# Side-chain preferences of a minibinder against a Bacillus oxidoreductase

The starting design was a 63-residue minibinder of three helices, modelled with its first two helices lying against an SDR family NAD(P)-dependent oxidoreductase from Bacillus. All structures described here, and all gains, losses and neutral effects, were estimated by computation rather than measured.

Target sequence: MKKAAVIGASSGIGRALAKQLSESGVTVGLAARREELLKKLQKELPNPSYIKKIDVADAERANILLKDLIDEMGQVNAVFICSGVGYTESELDRKKQTETIDVNVSGFVVCANLFLDHFVQNGRGHLVGISSIAALRGSGSAALYSASKAFVSNYVKGLRRKMKSTVLTSP

Starting binder sequence: METDRERLIRDAFEAMLKEGESDEDAIYFAIVVLEVVEDEAVSPEIREYVESIFREVKAERRR

A model of the two together, with the target as the first chain:
Amino acid sequence: MKKAAVIGASSGIGRALAKQLSESGVTVGLAARREELLKKLQKELPNPSYIKKIDVADAERANILLKDLIDEMGQVNAVFICSGVGYTESELDRKKQTETIDVNVSGFVVCANLFLDHFVQNGRGHLVGISSIAALRGSGSAALYSASKAFVSNYVKGLRRKMKSTVLTSP
Amino acid sequence: METDRERLIRDAFEAMLKEGESDEDAIYFAIVVLEVVEDEAVSPEIREYVESIFREVKAERRR
């Protein structure tokens, strides 16, 4: 009955959230790149759950696999998109630049649009994006990471104006 | 259910604050988590309760 998807469930806030939701009686869908970590997490959950190995950086495949996850779960009431990555300026190279865009921008859009369509069909649902990474707070974060967060913020605002959706709204 | 609700709210706040999210986003996150778990919209009374718990959590963390 109560079902939520957690994208980026294998570590960080996504992992903690998945455990909290399961402990509270929610059936969770766990999506991340590393299936072995998802299987380990699933063993810790007290409530039934679904697993899907998904790399949101591969937008086309992520779209297909997320549709499969939704079909397996049925009616999903919320999605928590926790898959962001971030690097300091000193850590950043071309590969990490590409990864940041592919995960934080493209991957977020794929996840957000797909679940928003599902929520519109259901007439309800919550889309939550988790944008901060604690290690990068303050002076350590790269300009690219900060720009990707601004993109997500503006995209969510745009979705709100257009659809009056359940995406991150204050009363 | 009240004790379970308070724990759920506090855990959500701790997770968000540990990640450095803003106060407003932490409150919204806790409300959404609660709405998902209880499968119903949060009333104005419950929203005020969530905010009161947030103030407690913030005070505890400033020590």

Helix 1 of the binder ran along the target helix bearing Ile13 and Gln20, and the following loop reached target Ser131 and Ser132. Helix 2 covered a largely hydrophobic surface that included target Leu17, Phe80, Val128 and Ile130. Just beyond it, binder Asp39 formed a salt bridge with target Arg124. Each variant carried one or more swaps in the binder and was compared with the best design so far, from which it was made.

## Helix 2 and the loop before it

The first variant, V32I, enlarged a valine that lay against target Phe80, His126 and Val128. Predicted binding was essentially unchanged, and the starting design was kept. Isoleucine still met Phe80 and Val128 but not His126, so the extra carbon apparently offered nothing useful.

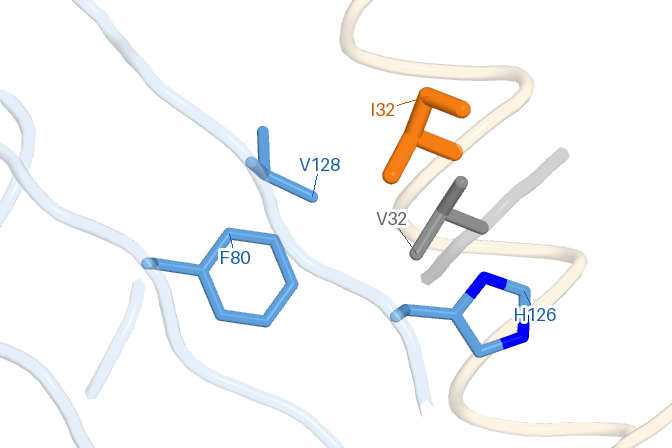
V32I beside target Phe80, His126 and Val128, with the old side chain in gray, the new one in orange and target residues in blue. Here and below, any dashes link polar atoms that lie close in one sampled model; the text counts only contacts that most of the models share.

The next variant combined D11Y, F29Q and R47K. Binder Asp11 had grazed target Gln20, Phe29 had rested on target Leu17, Phe80 and Ile130, and Arg47 had no lasting contact. The predicted effect was negative, and the variant could not be placed reliably on the target. Replacing an aromatic ring with a polar amide on a hydrophobic surface was a plausible cause, although no swap was tested separately.

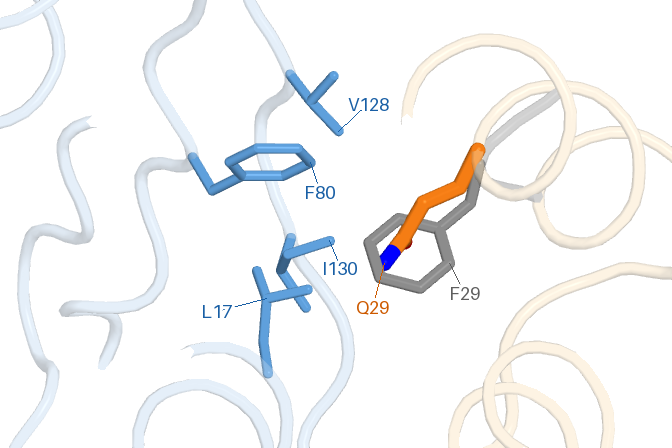
F29Q near target Leu17, Phe80, Val128 and Ile130, with the variant laid onto the earlier design's pose.

E19D, Y28E and V37I were introduced together. Binder Glu19 had touched target Ile13, Tyr28 had brushed target Leu127 and Val128, and Val37 had met target Ser24 while making a backbone hydrogen bond to target Lys2. The set was predicted to be tolerated, without advantage. Asp19 added a hydrogen bond to target Ser132 and Ile37 reached target Leu21, whereas Glu28 made no consistent contact. Small gains and losses may have cancelled.

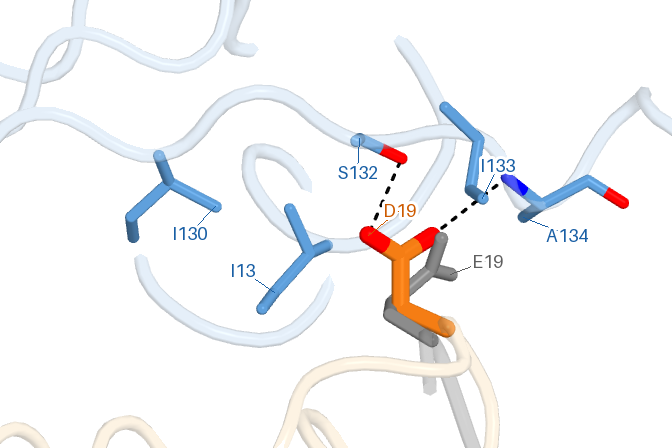
E19D among target Ile13, Ile130, Ser132, Ile133 and Ala134.

E19D was then joined by E21Q and E35M. Besides the contact of Glu19 with target Ile13, this involved hydrogen bonds from binder Glu21 to target Ser131 and Ser132, and from Glu35 to target His126. Predicted binding stayed about level, leaving the starting design in place. Asp19 and Gln21 both touched Ile13, Gln21 still bonded to the Ser131 backbone, and Met35 leaned on His126. The amide could evidently take over some of the acid's hydrogen bonding.

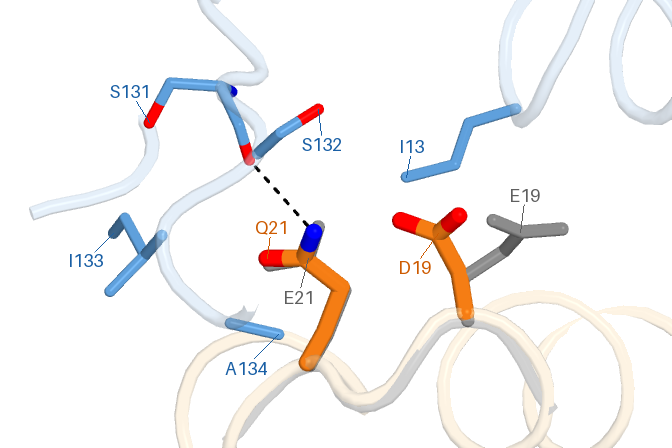
E21Q and E19D near target Ile13 and Ser131 to Ala134, with the old binder laid onto the new pose.

## The face of helix 2 and the end of helix 1

V32N put a polar residue in place of the valine that contacted target Phe80, His126 and Val128. Predicted binding was improved, and this variant became the best design so far. Asn32 retained only Val128, while binder Val36 gained contact with His126 and Asp11 with target Gln20. The helices may have settled slightly differently, but the contacts did not clearly explain the gain.

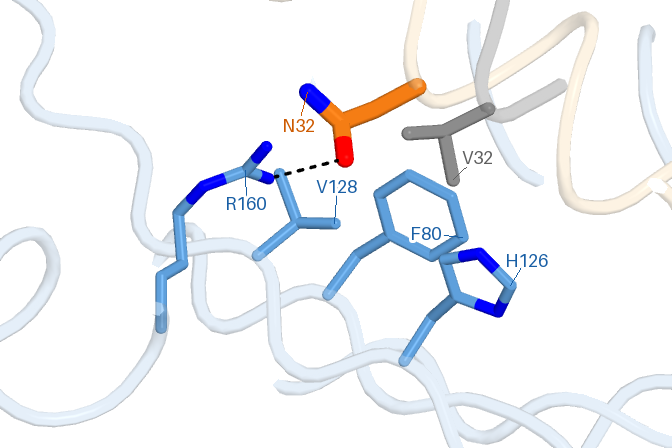
V32N with target Phe80, His126, Val128 and Arg160.

On this background E19D was made alone, shortening a glutamate that now lay against target Gly12 and Ile13. The variant was expected to be a weaker binder. Aspartate kept Ile13 but lost Gly12, suggesting that reach mattered here, although the same swap had passed without net cost in the earlier combinations.

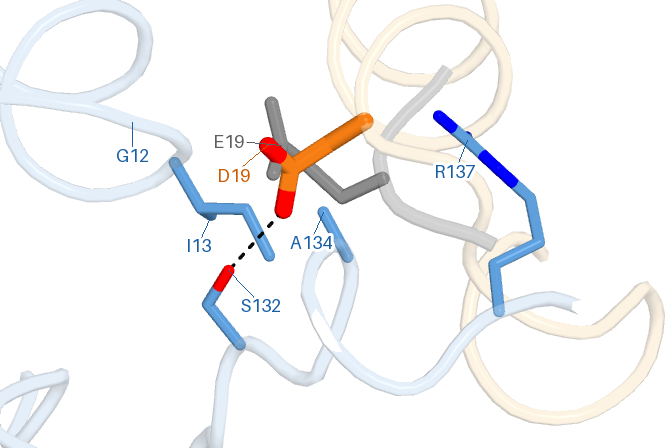
E19D with target Gly12, Ile13, Ser132, Ala134 and Arg137.

V33S altered a valine seated against target Phe80. Predicted binding was much weaker. Serine only skimmed Phe80 and target Leu17, and binder Asp11 lost its contact with target Gln20. A small hydroxyl side chain probably left this hydrophobic spot poorly filled, with a polar group where water was hard to reach.

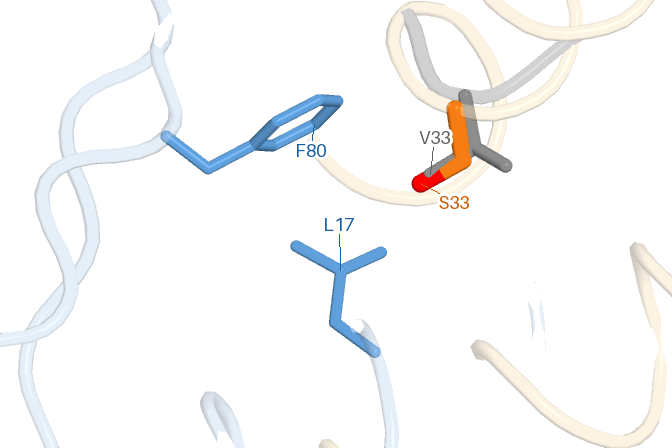
V33S beside target Leu17 and Phe80.

## The target's Ile13 to Ser24 helix

The next variant carried A15I, V37I and V42Y. Binder Ala15 had only lightly touched target Ile13 and Ala16, Val37 had its contacts with target Lys2 and Ser24, and Val42 had no persistent partner. The predicted effect was positive, and all three swaps were carried forward. Ile15 fitted against target Ile13, Ala16 and Gln20, Ile37 added target Leu21, and Tyr42 remained unengaged. Binder Asp11 drew away from target Gln20 and from the like-charged target Glu23. Better hydrophobic coverage and less repulsion could both have contributed.

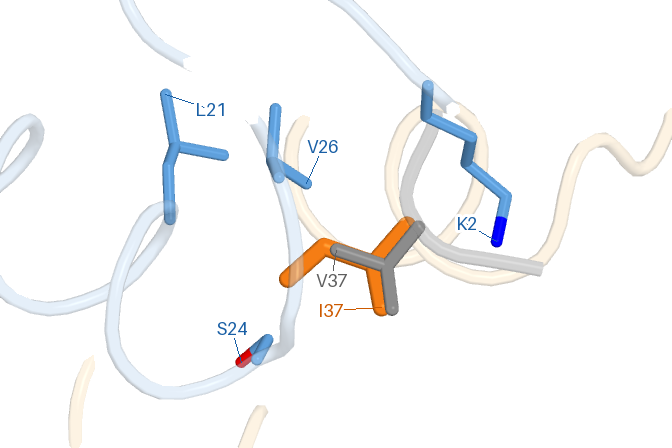
V37I with target Lys2, Leu21, Ser24 and Val26.

I37V reversed one of those swaps, at an isoleucine touching target Leu21 and Ser24 and bonded through its backbone to target Lys2. Predicted binding hardly moved, and Ile37 was retained. Valine gave up Leu21 but preserved the rest. The preceding gain therefore probably came from A15I, V42Y or both, with the contacts pointing toward position 15.

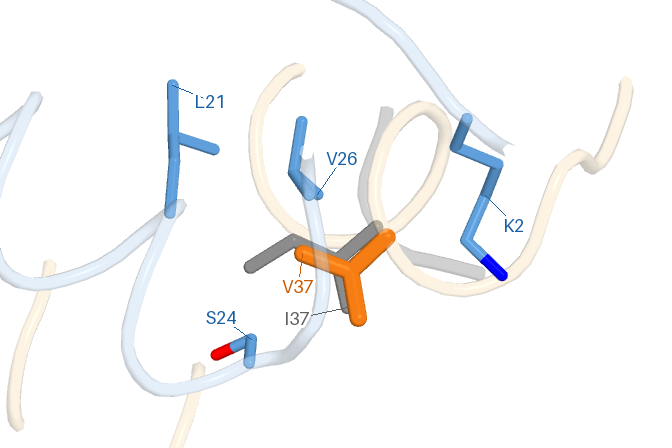
I37V with target Lys2, Leu21, Ser24 and Val26.

## The His126 edge and the start of helix 1

E35M was next made on its own, replacing a glutamate that by now scarcely reached target His126. The swap was predicted to be advantageous, and the variant became the best design so far. Met35 lay across target His126, Thr169 and Ser170. Binder Asn32 gained a hydrogen bond to the Ser170 backbone, Glu21 gained contact with target Ile133, and Leu8 with target Gln20. The flexible, uncharged side chain seemed to suit this edge better than a poorly paired acid, although the earlier combination containing it had been neutral.

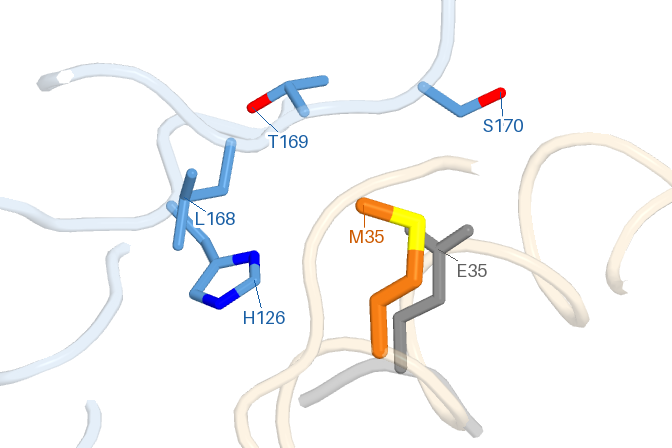
E35M with target His126, Leu168, Thr169 and Ser170.

L8I, F13V and E48A followed as a group. Binder Leu8 had both a close contact and a backbone hydrogen bond with target Gln20, while Phe13 and Glu48 had no regular contact. The predicted effect was neutral, and the swaps were not retained. Ile8 kept only the hydrogen bond, and Val13 and Ala48 stayed clear of the target. Binder Asn32 and Met35 lost their links to target Ser170 at no evident net cost.

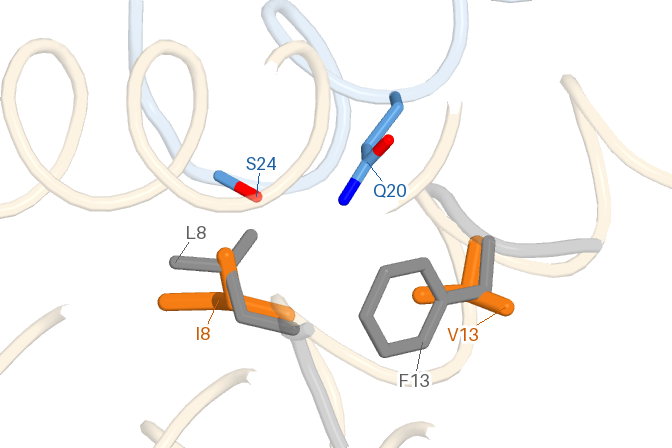
L8I and F13V, shown with target Gln20 and Ser24.

L8I alone isolated the change at the leucine beside target Gln20. Predicted binding was again about the same. The backbone hydrogen bond survived, as might be expected of an interaction that needs no particular side chain, and binder Asp11 took up contact with Gln20, perhaps compensating for leucine.

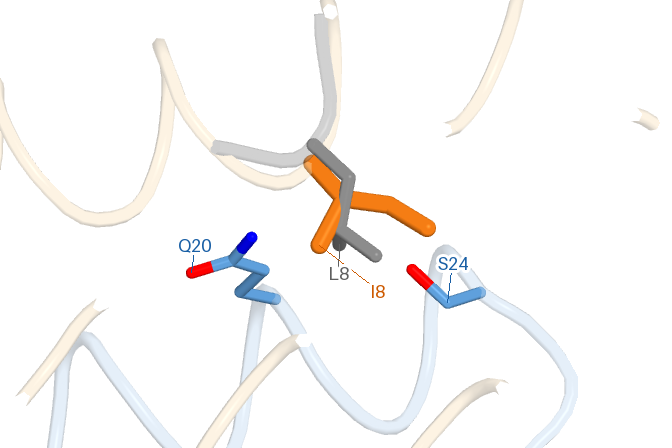
L8I beside target Gln20 and Ser24.

## Positions along helix 2

N32Y placed a large ring where asparagine had touched target Val128 and bonded to the backbone of target Ser170. It was predicted to be severely damaging. Tyr32 reached target Val128, Val167, Leu168 and Thr169 and bonded to the Leu168 backbone, but binder Tyr28 lost Val128, Met35 lost Ser170 and Leu8 lost target Gln20. The ring probably made room for itself at its neighbours' expense.

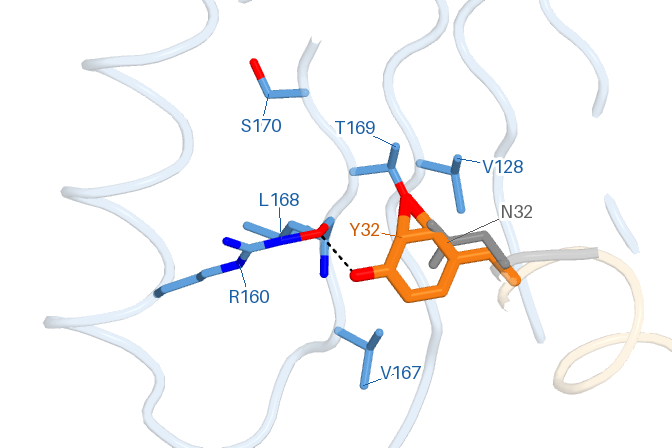
N32Y with target Val128, Arg160 and Val167 to Ser170.

I37F enlarged the isoleucine that met target Leu21, Ser24 and, through its backbone, Lys2. Predicted binding was reduced. Phenylalanine added target Val26, but the hydrogen bond to Lys2 disappeared, as did the bond from binder Asn32 to target Ser170. A site that accepted valine or isoleucine may have been too tight for a ring.

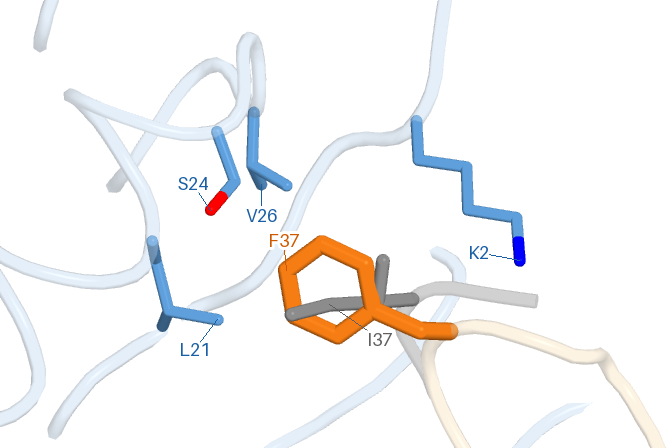
I37F with target Lys2, Leu21, Ser24 and Val26.

## Helix 1 and the binder's loops

Another variant combined L8I, E19D and R62A. Binder Leu8 had met target Gln20, Glu19 had met target Gly12 and Ile13, and Arg62 had no stable contact. The combination was predicted to be tolerated but brought no gain. Ile8 kept its backbone bond, Ala62 was uninvolved, and Asp19 only brushed target Ile13, Ser132 and Ala134. The contacts did not reveal why aspartate was accepted here but not when introduced alone.

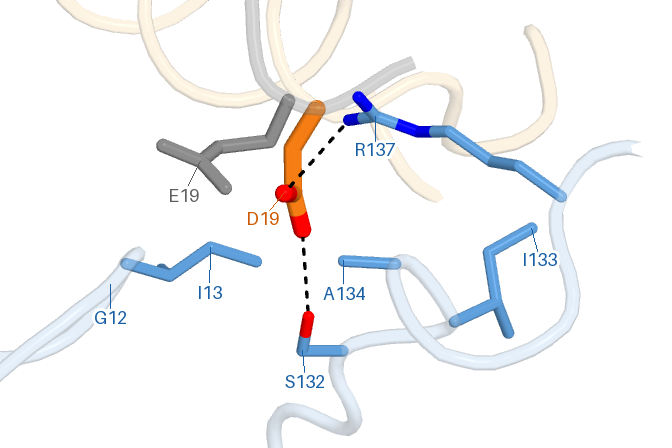
E19D with target Gly12, Ile13, Ser132 to Ala134 and Arg137.

E21M, N32D and M35Q changed three interface residues at once. Binder Glu21 had hydrogen-bonded to target Ser132 and the backbone of target Ile133 and Ala134. Asn32 had engaged target Val128 and Ser170, and Met35 target His126, Thr169 and Ser170. Predicted binding was weaker. Met21 touched target Ile13 and Ala134 without hydrogen bonding, Asp32 bonded to Thr169 instead of Ser170, and Gln35 made only glancing contacts. Any of these changes could have contributed.

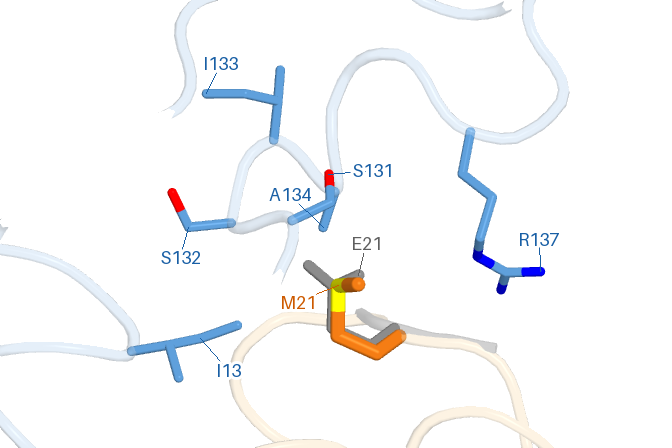
E21M with target Ile13, Ser131 to Ala134 and Arg137.

L8S, E19D and Y42K were also tried together. Binder Leu8 had rested on target Gln20 and Glu19 on target Gly12 and Ile13, while Tyr42 had by this stage settled against target Ser170 and Pro171. The predicted effect was strongly negative. Ser8 kept only the backbone bond, Asp19 touched target Ile13 and Ala134, and Lys42 just grazed target Thr169. Binder Glu21 also lost its hold on target Ile133. Loosening several separate contacts may have been cumulative, but no single swap could be blamed.

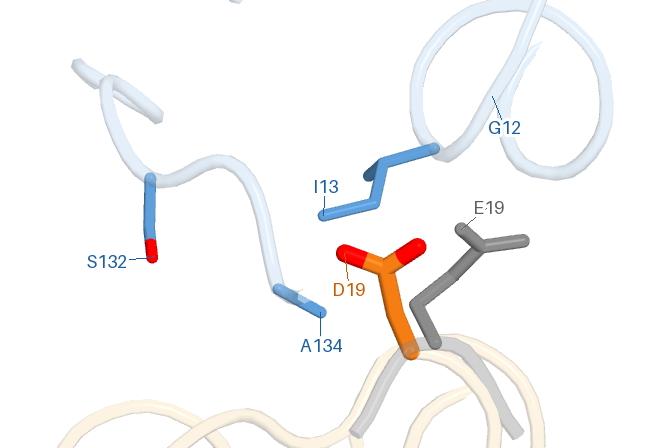
E19D with target Gly12, Ile13, Ser132 and Ala134.

E21I replaced the glutamate that nestled against target Ile13, Ser132 and Ile133 and hydrogen-bonded along Ser132 to Ala134. This variant was expected to be a far weaker binder. Isoleucine touched Ile13 and Ile133 but made no hydrogen bonds, and binder Asn32 and Met35 lost target Ser170. Together with the glutamine and methionine variants, this suggested that the site needed a hydrogen-bond acceptor, a common partner for backbone NH groups at the start of a helix.

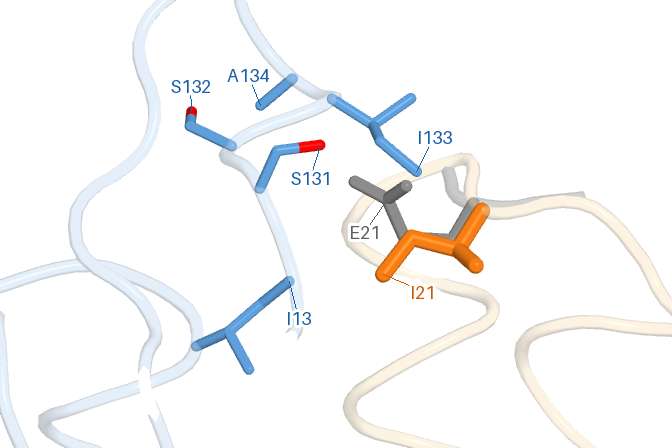
E21I with target Ile13 and Ser131 to Ala134.

## The interface as a whole

The best design overall was the one obtained with the single E35M swap, carrying A15I, V32N, E35M, V37I and V42Y relative to the start. Its predicted binding was much stronger than that of the starting design, and its interface was modelled with confidence.

Final binder sequence: METDRERLIRDAFEIMLKEGESDEDAIYFAINVLMVIEDEAYSPEIREYVESIFREVKAERRR

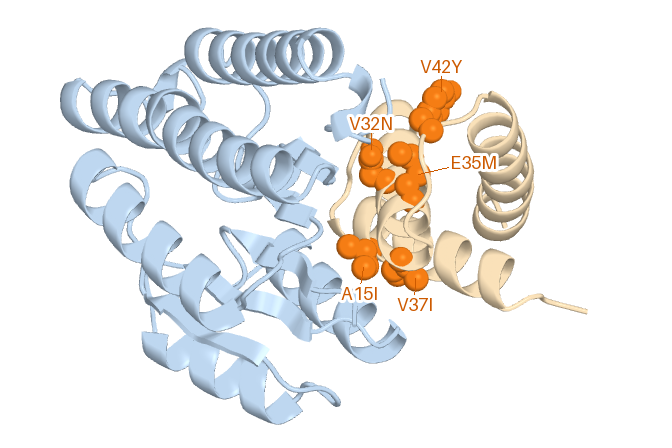
The whole final complex, with the target in pale blue, the binder in pale orange and side chains that differ from the start as orange spheres.

The predictions favored hydrophobic coverage of the target's Ile13, Leu17 and Phe80 surface, combined with well-placed polar groups around it. Binder Val33 against target Phe80 had the clearest support, while Phe29 and Ile15 were supported only by combined swaps. At binder position 21, the predictions favored an acceptor such as glutamate facing target Ser132 to Ala134. Along the target's His126, Val128 and Ser170 edge, they favored a compact asparagine at position 32 and methionine at 35, with Tyr42 possibly helping at target Pro171. Position 37 accepted valine or isoleucine, position 8 accepted leucine or isoleucine, and glutamate was the safer choice at 19. Binder Val36 and the salt bridges from Asp25 to target Lys149 and from Asp39 to target Arg124 also belonged to the final interface but were never varied.

The changes to avoid, according to the predictions, were a small polar residue at 33, a hydrophobic residue at 21, aromatic rings at 32 or 37 and, less certainly, a polar residue at 29.